# Side-chain requirements of a minibinder against a MobA-like protein

A surface that mixes hydrophobic and charged side chains poses a chemical problem: a binder must cover the nonpolar groups without stripping water from charges that it cannot pair. The site examined here, on a putative MobA-like protein from Flavobacteriaceae, presented such a mixture to a helical minibinder of 82 residues. All structures and effects on binding came from computation, and none was measured.

Target sequence: MKKVAILILSAGASKRMGTPKQLLKWGEETLLENAVSTAVNVENTSLFVVLGANAELIQQKITLNAEALYHKDWEQGLGSSIAFGVRTLQKLDFDGVLIMLADQPFVTSYYLKELINSFNSGEKNIIASRFAGSVGVPAIFSAEYFEDLKKLDTDTGAKHIIKAHFQDVETFQADDLVIDIDTVETYKRAYKIKFNTD

Starting binder sequence: VPKTAEEVLEYAATSKEMLDAFAVFMEYLAEHPEELLEEFARLVRKARRTGDPEEIRAVRRIGHMFSQLYPERADEVARLWR

A model of the two together, with the target as the first chain:
């Protein structure tokens, strides 16, 4: 069994939503609490959440069953949030990191377990999600890629590393799972679908 | 406009508009869950018989949609396609 950290990225300001996405209702929980609950159900992992924008408000409103990491430079984008999280994890002797977003509420614990099982096989050192003709998160990177992840300090995500190392990548189809909540319209549709409500 | 279990699952397996596919799936599941499960089982048997990668991918995608929208029978669904 490899020692895997789960890193939930939740530092963004949600400019297009008008309110913090992390605190949007998702059934009995918030969107961020849903992501934490999904990750907690994955056994033999350590769970970390990267906060940035609205971190104080979020921590006042909800209690996270995860270690919260405050990224003061969150405005530098998603790549900087990944790099920040990985710098913290590198001190803790993990074999790999599973990177996921808080705004993809259709990602399931079962799917995360599929990714971890593939990583544990040792055949490939990057396990990535394939969706919309592209690759991305949720994704697992072996610790051998932590130096590459730490160099992410722009608006780019992990996609560049996945593409650069395509021969060491296994992918899983996730079009039905990786649905971003990025507008009010998408949120309302996704909520109605998930909870059968208007 | 999908009207049968077969049409609903074909749309679910192939649509690039995922929220539309979920909505169609959810509506049919609410009315005819057993018909949808029976058709899914047929697709699983076909994919196992042929070994066709596209059919296997379709079964996996539909199985995930069931897991999201029909959690009360999640173990039954998992036994069908895993």
């Amino acid at each position: 069994m490899k020692k895997v950290a789960i890193l939930i990225l939740s530092a963004g300001a949600s400019k297009r939503m008008g309110t913090p996405k992390q605190l949007l209702k998702w059934g009995e929980e918030t969107l961020l609490e849903n992501a934490v609950s999904t990750a907690v159900n994955v056994e033999n992992t350590s769970l970390f959440v990267v906060l940035g924008a609205n971190a104080e408000l979020i921590q006042q409103k909800i209690t996270l069953n995860a270690e919260a990491l405050y990224h003061k430079d969150w405005e530098q984008g998603l790549g900087s949030s990944i790099a920040f999280g990985v710098r913290t994890l590198q001190k803790l002797d993990f074999d790999g990191v599973l990177i996921m977003l808080a705004d993809q509420p259709f990602v399931t614990s079962y799917y995360l377990k599929e990714l971890i099982n593939s990583f544990n096989s040792g055949e490939k050192n990057i396990i990535a999600s394939r969706f919309a003709g592209s690759v991305g998160v949720p994704a697992i990177f072996s610790a051998e890629y932590f130096e590459d992840l730490k160099k992410l300090d722009t608006d780019t995500g992990a996609k560049h590393i996945i593409k650069a190392h395509f021969q060491d990548v296994e992918t899983f189809q996730a079009d039905d799972l990786v649905i971003d909540i990025d507008t009010v319209e998408t949120y309302k549709r996704a909520y109605k679908i998930k909870f059968n409500t208007d | 406009v999908p009207k049968t279990a077969e049409e609903v699952l074909e749309y679910a397996a192939t649509s690039k508009e995922m929220l539309d596919a979920f909505a169609v799936f959810m509506e049919y599941l609410a009315e005819h869950p057993e018909e949808l499960l029976e058709e899914f089982a047929r697709l699983v048997r076909k994919a196992r018989r042929t070994g066709d990668p596209e059919e296997i991918r379709a079964v996996r995608r539909i199985g995930h949609m069931f897991s999201q929208l029909y959690p009360e029978r999640a173990d039954e669904v998992a036994r069908l396609w895993r």

Helices 2 and 4 of the binder formed most of the starting interface. Each variant was compared with its parent, the best design up to that point.

## 1. His64→Tyr

Binder His64, in helix 4, hydrogen-bonded to target Glu114 and lay against Asp176 and Leu177. With tyrosine there, the variant was predicted to bind much more weakly. No reliable bound arrangement emerged, so poor accommodation of the larger ring was only a possible explanation.

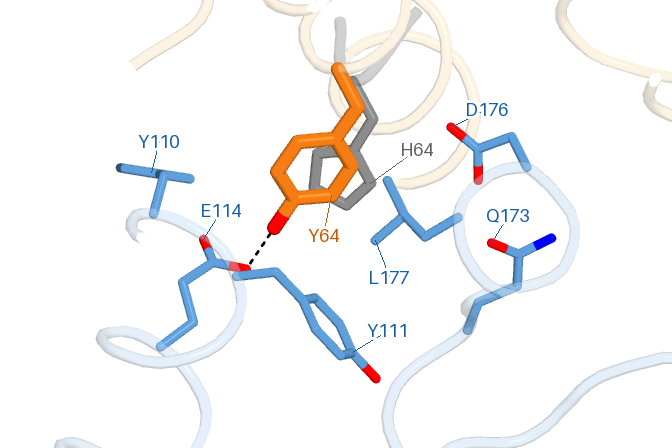
His64→Tyr, with the old side chain in gray, the new one in orange and target residues, including Glu114, Asp176 and Leu177, in blue. In every panel, a dashed line is a polar contact in that particular model; the description keeps to bonds found in a majority of the models.

## 2. Met26→Phe

In helix 2, binder Met26 rested on target Ile193. Mutation to phenylalanine was expected to hurt binding. The complex was too uncertain for contacts to be assigned, but a rigid ring may have fitted less easily than the flexible methionine.

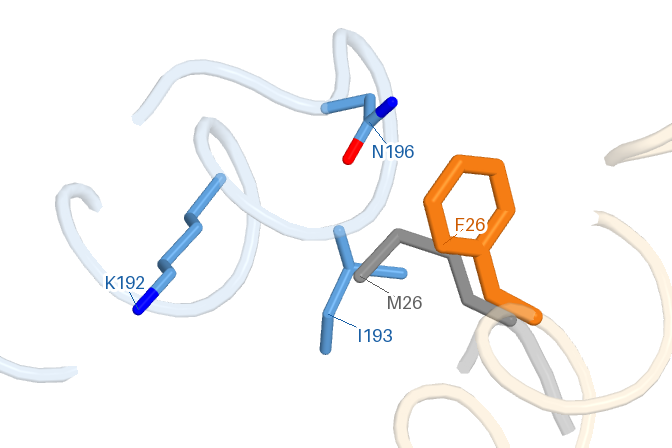
Met26→Phe beside target Lys192, Ile193 and Asn196.

## 3. His64→Gln

Glutamine replaced binder His64, the neighbor of target Glu114, Asp176 and Leu177. This variant was predicted to bind more weakly, and it could not be placed on the target with confidence. Because glutamine can also form hydrogen bonds, the result suggested that polarity alone did not substitute for the compact imidazole ring.

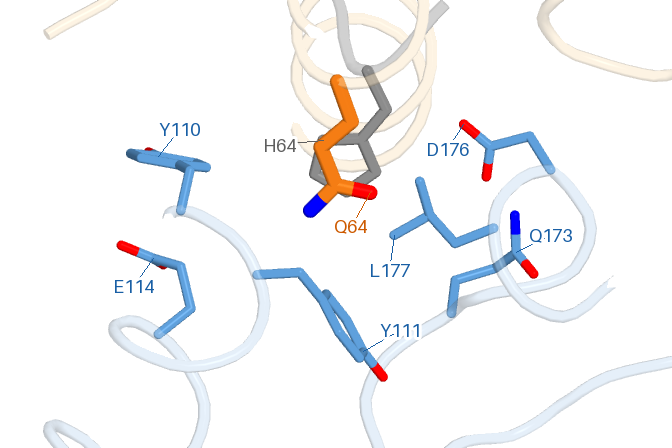
His64→Gln with nearby target residues, including Glu114, Asp176 and Leu177.

## 4. Met65→Leu

Binder Met65, in helix 4, only grazed target Asp176. Leucine at this position was expected to hurt binding severely. No dependable model of the complex resulted, and the marginal original contact did not explain so large an effect. Branching may have disturbed the binder's own packing.

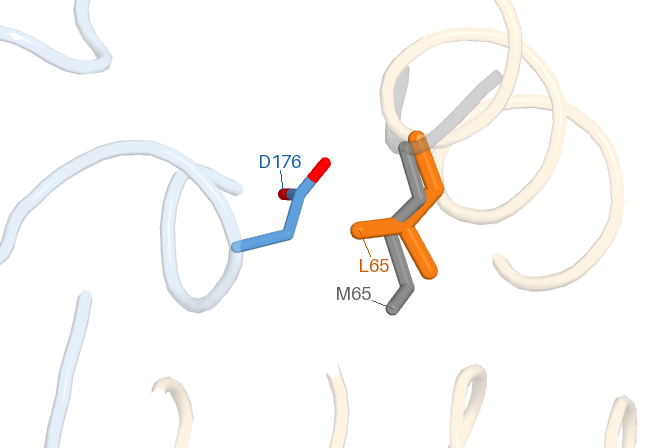
Met65→Leu next to target Asp176.

## 5. Gln68→Val

From helix 4, binder Gln68 lay against target Phe106 and hydrogen-bonded to its backbone and to Lys194. The valine variant was predicted to bind much more tightly and became the parent.

Val68 kept the packing on Phe106 and had a backbone hydrogen bond with Lys194. Elsewhere, binder Ala78 gained contact with target Tyr110, while binder Arg82 lost its hydrogen bond to that residue. Binder Leu19 and Arg57 lost contact with target Ala190 and Gln173, respectively. A small nonpolar side chain probably covered Phe106 without the cost of dehydrating an amide.

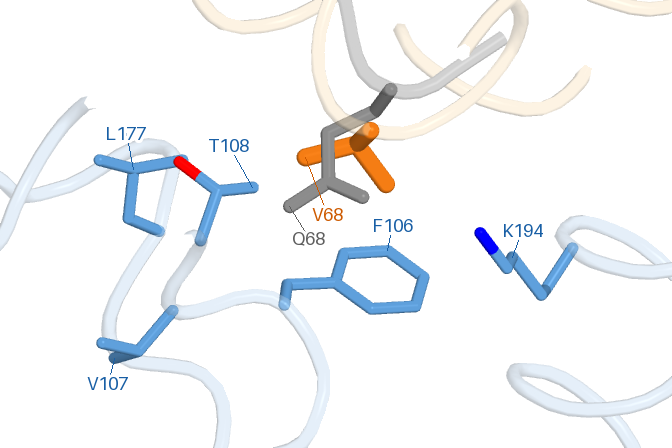
Gln68→Val among target Phe106, Val107, Thr108, Leu177 and Lys194.

## 6. His64→Tyr

In the Val68 parent, binder His64 hydrogen-bonded to target Asp176 and packed against both Asp176 and Leu177. In this background, the tyrosine variant was predicted to bind more weakly.

Tyr64 contacted target Tyr110, Tyr111 and Leu177 and hydrogen-bonded to Glu114. However, it no longer engaged Asp176, and the salt bridge between binder Arg60 and Glu114 disappeared. The larger ring apparently needed a different position, where its new contacts did not make up for the fit of histidine.

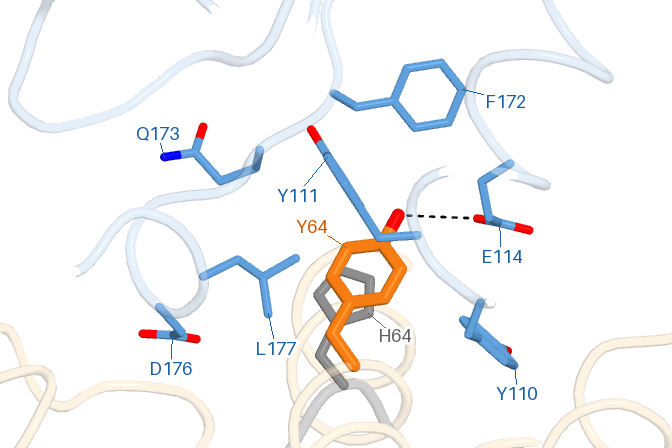
His64→Tyr with target residues including Tyr110, Tyr111, Glu114, Asp176 and Leu177.

## 7. Phe22→Val

Binder Phe22 projected from helix 2 into a group formed by target Phe106, Asp176, Ile179 and Ile193. Shortening it to valine was expected to hurt binding greatly. The bound geometry became uncertain, plausibly because valine could not span the largely hydrophobic space that the ring had filled.

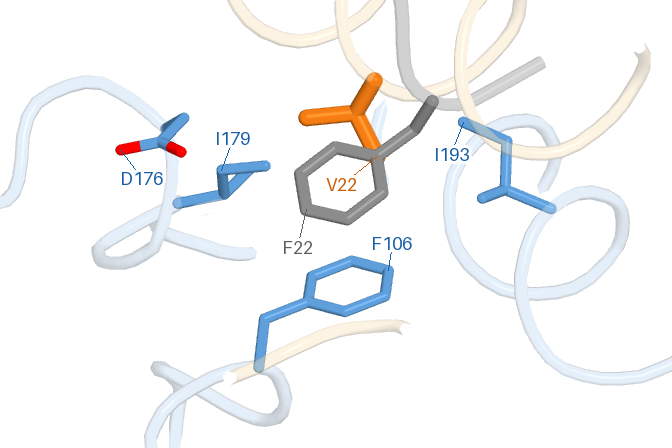
Phe22→Val amid target Phe106, Asp176, Ile179 and Ile193.

## 8. Ala30→Ser

Binder Ala30, farther along helix 2, made only glancing contact with target Asn196. Mutation to serine left predicted binding essentially unchanged, and alanine was retained. Serine likewise just brushed Asn196, consistent with a peripheral position where a hydroxyl added little.

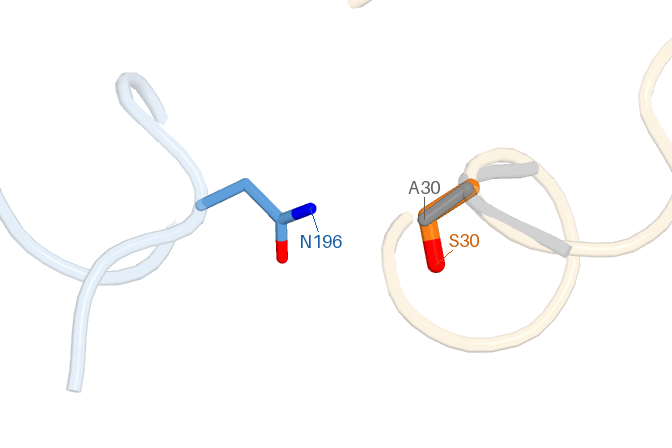
Ala30→Ser near target Asn196.

## 9. Arg60→Leu

In helix 4, binder Arg60 formed a salt bridge with target Glu114. The leucine variant was predicted to bind about as tightly as the parent and was not carried forward. Leu60 had no persistent contact with the target. The ion pair therefore seemed to contribute little net stability, as is common when water competes for both charges.

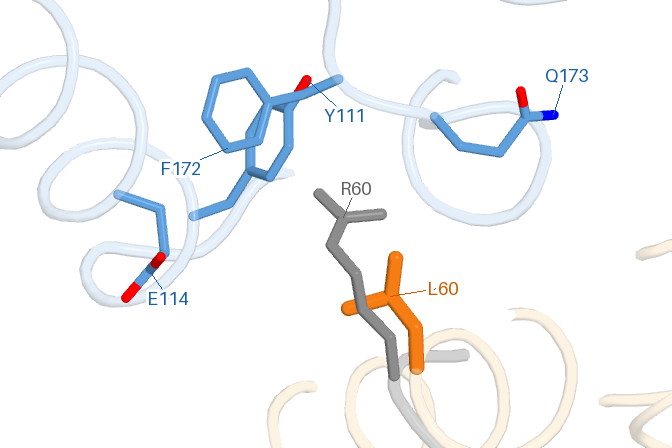
Arg60→Leu with target Tyr111, Glu114, Phe172 and Gln173.

## 10. Phe22→Tyr

Tyrosine replaced binder Phe22, whose ring touched target Phe106, Asp176, Ile179 and Ile193. The mutation was expected to help, and it joined Val68 in the parent.

Tyr22 preserved all of this packing and added a hydrogen bond to the backbone of Asp176. Together with the valine result, this suggested that the position needed aromatic bulk and also offered a polar partner within reach of a ring hydroxyl.

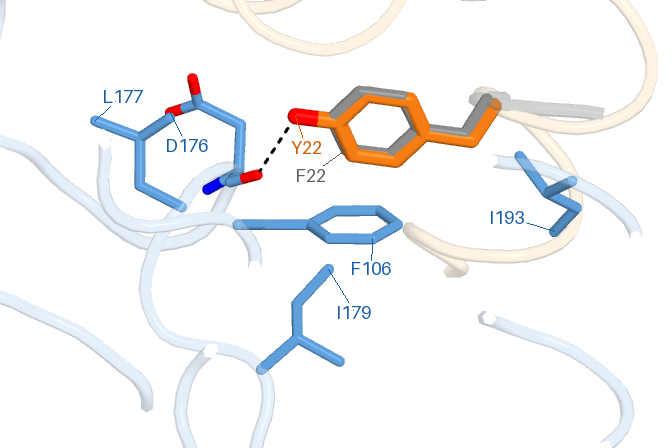
Phe22→Tyr among target Phe106, Asp176, Leu177, Ile179 and Ile193.

## 11. Val68→Asp

Binder Val68 sat against target Phe106 and had a backbone hydrogen bond with Lys194. With aspartate in its place, the binder was predicted to bind far more weakly, and its contacts could not be reliably defined. A carboxylate beside Phe106 would be costly to dehydrate and might be repelled by target Asp176. This reading agreed with the preference for valine over polar glutamine.

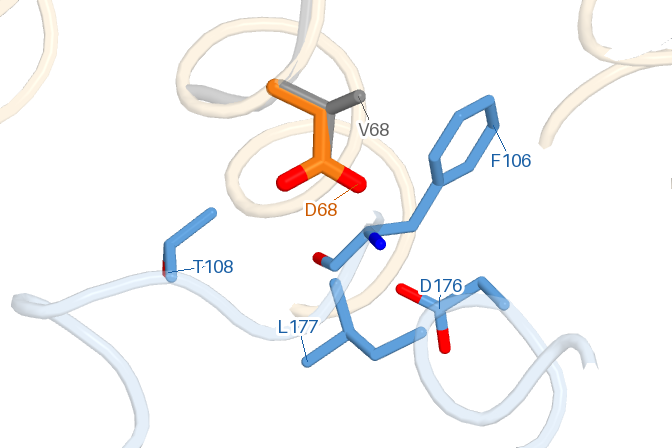
Val68→Asp, superimposed on the parent's pose, with target Phe106, Thr108, Asp176 and Leu177.

## 12. Ser67→Glu

Binder Ser67, in helix 4, scarcely reached target Thr108 and Tyr110. The glutamate variant was predicted to bind more tightly and became the parent, with Tyr22 and Val68 retained.

Glu67 packed against Tyr110, and binder Arg82 gained a salt bridge with target Glu114. The longer side chain probably offered more surface to the aromatic ring, although this effect could not be separated from that of the new ion pair.

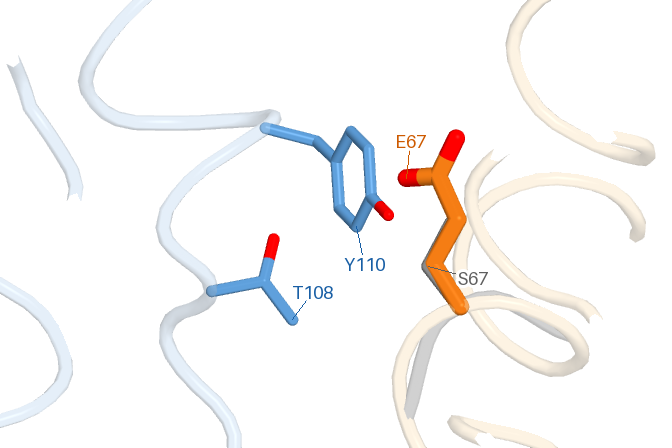
Ser67→Glu beside target Thr108 and Tyr110.

## 13. Met26→Asp

In this parent, binder Met26 contacted target Ile193 and Asn196. Aspartate was expected neither to help nor to hurt appreciably, so methionine stayed. Asp26 only skimmed the same residues. The methionine packing thus appeared dispensable, and the earlier phenylalanine result, although obtained in a different parent, more likely reflected excess bulk.

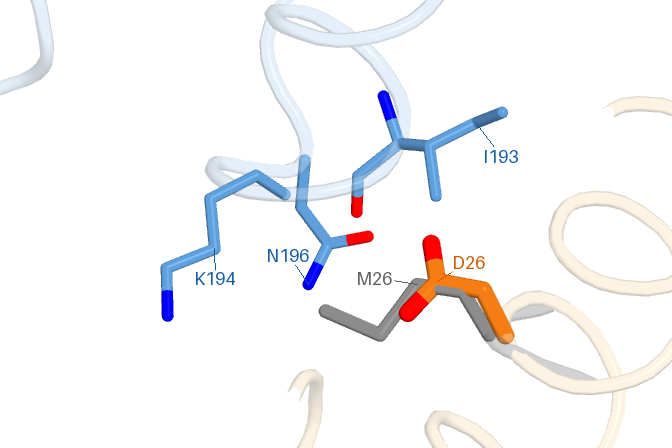
Met26→Asp with target Ile193, Lys194 and Asn196.

## 14. Ala23→Gly

Binder Ala23, in helix 2, lay against target Ile193. Predicted binding was about the same with glycine, and the parent was kept. Gly23 made little contact with Ile193. The methyl group may have mattered little because binder Leu19, Tyr22 and Leu69 also covered that residue.

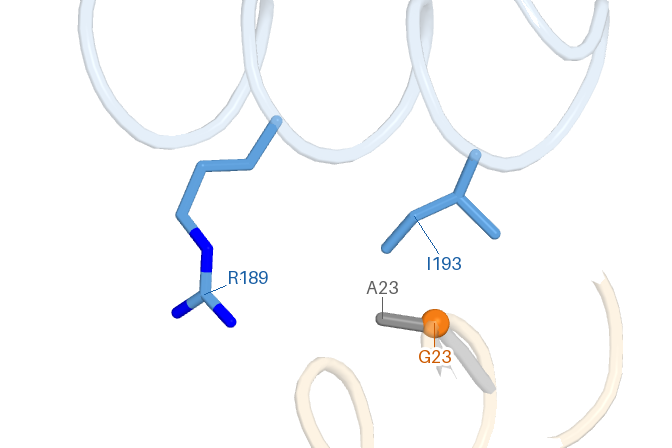
Ala23→Gly near target Arg189 and Ile193.

## 15. Glu67→Asn

Binder Glu67, which leaned on target Tyr110, was mutated to the shorter, neutral asparagine. The variant was predicted to bind more weakly.

Asn67 still touched Tyr110, and binder His64 gained a hydrogen bond to target Glu114. However, binder Asp75 lost its backbone hydrogen bond with Tyr110, and binder Arg82 lost both its Tyr110 packing and its Glu114 salt bridge. The length or charge of glutamate may therefore have helped to position the binder's C-terminal segment, beyond simply providing contact at position 67.

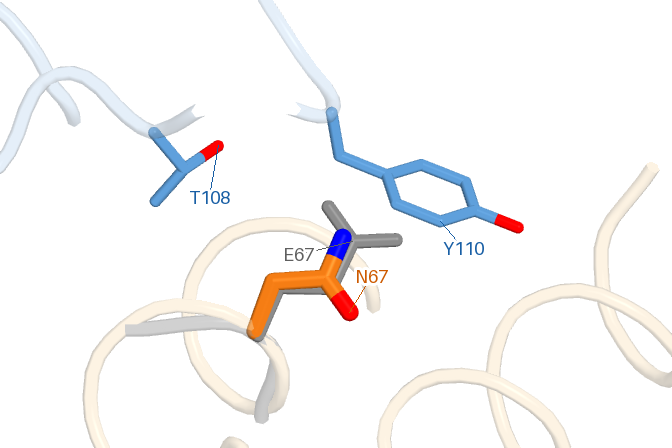
Glu67→Asn beside target Thr108 and Tyr110.

## Final design and preferences of the site

The best design was variant 12, which combined Phe22→Tyr, Ser67→Glu and Gln68→Val. It was predicted to bind much more tightly than the starting binder, through a confidently modelled interface.

Final binder sequence: VPKTAEEVLEYAATSKEMLDAYAVFMEYLAEHPEELLEEFARLVRKARRTGDPEEIRAVRRIGHMFEVLYPERADEVARLWR

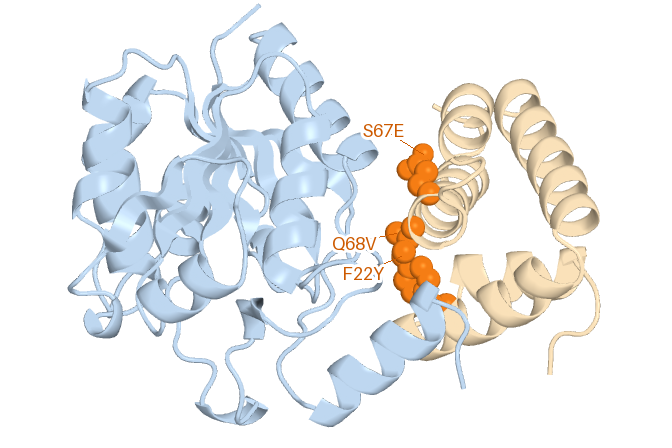
The final complex, with the target in pale blue, the binder in pale orange and the side chains that differ from the start as orange spheres.

The predictions favored an interface carried by binder positions 22, 64 and 68. Position 22 was best served by an aromatic ring against target Phe106, Ile179 and Ile193, with a hydroxyl for the Asp176 backbone. Position 68 favored a small nonpolar side chain on Phe106, and position 64 favored histidine beside Asp176 and Leu177. Glutamate was preferred at binder position 67, where it joined the C-terminal segment around target Tyr110.

The predictions disfavored shrinking binder residue 22 to valine, placing an amide or carboxylate at 68, and exchanging His64 for tyrosine or glutamine. They also argued against phenylalanine at 26, asparagine at 67 and, for reasons the contacts left unclear, leucine at 65. By contrast, the mutations tried at binder positions 23, 30 and 60, and aspartate at 26, were tolerated, indicating that a modelled contact, even a salt bridge, did not necessarily add to predicted affinity.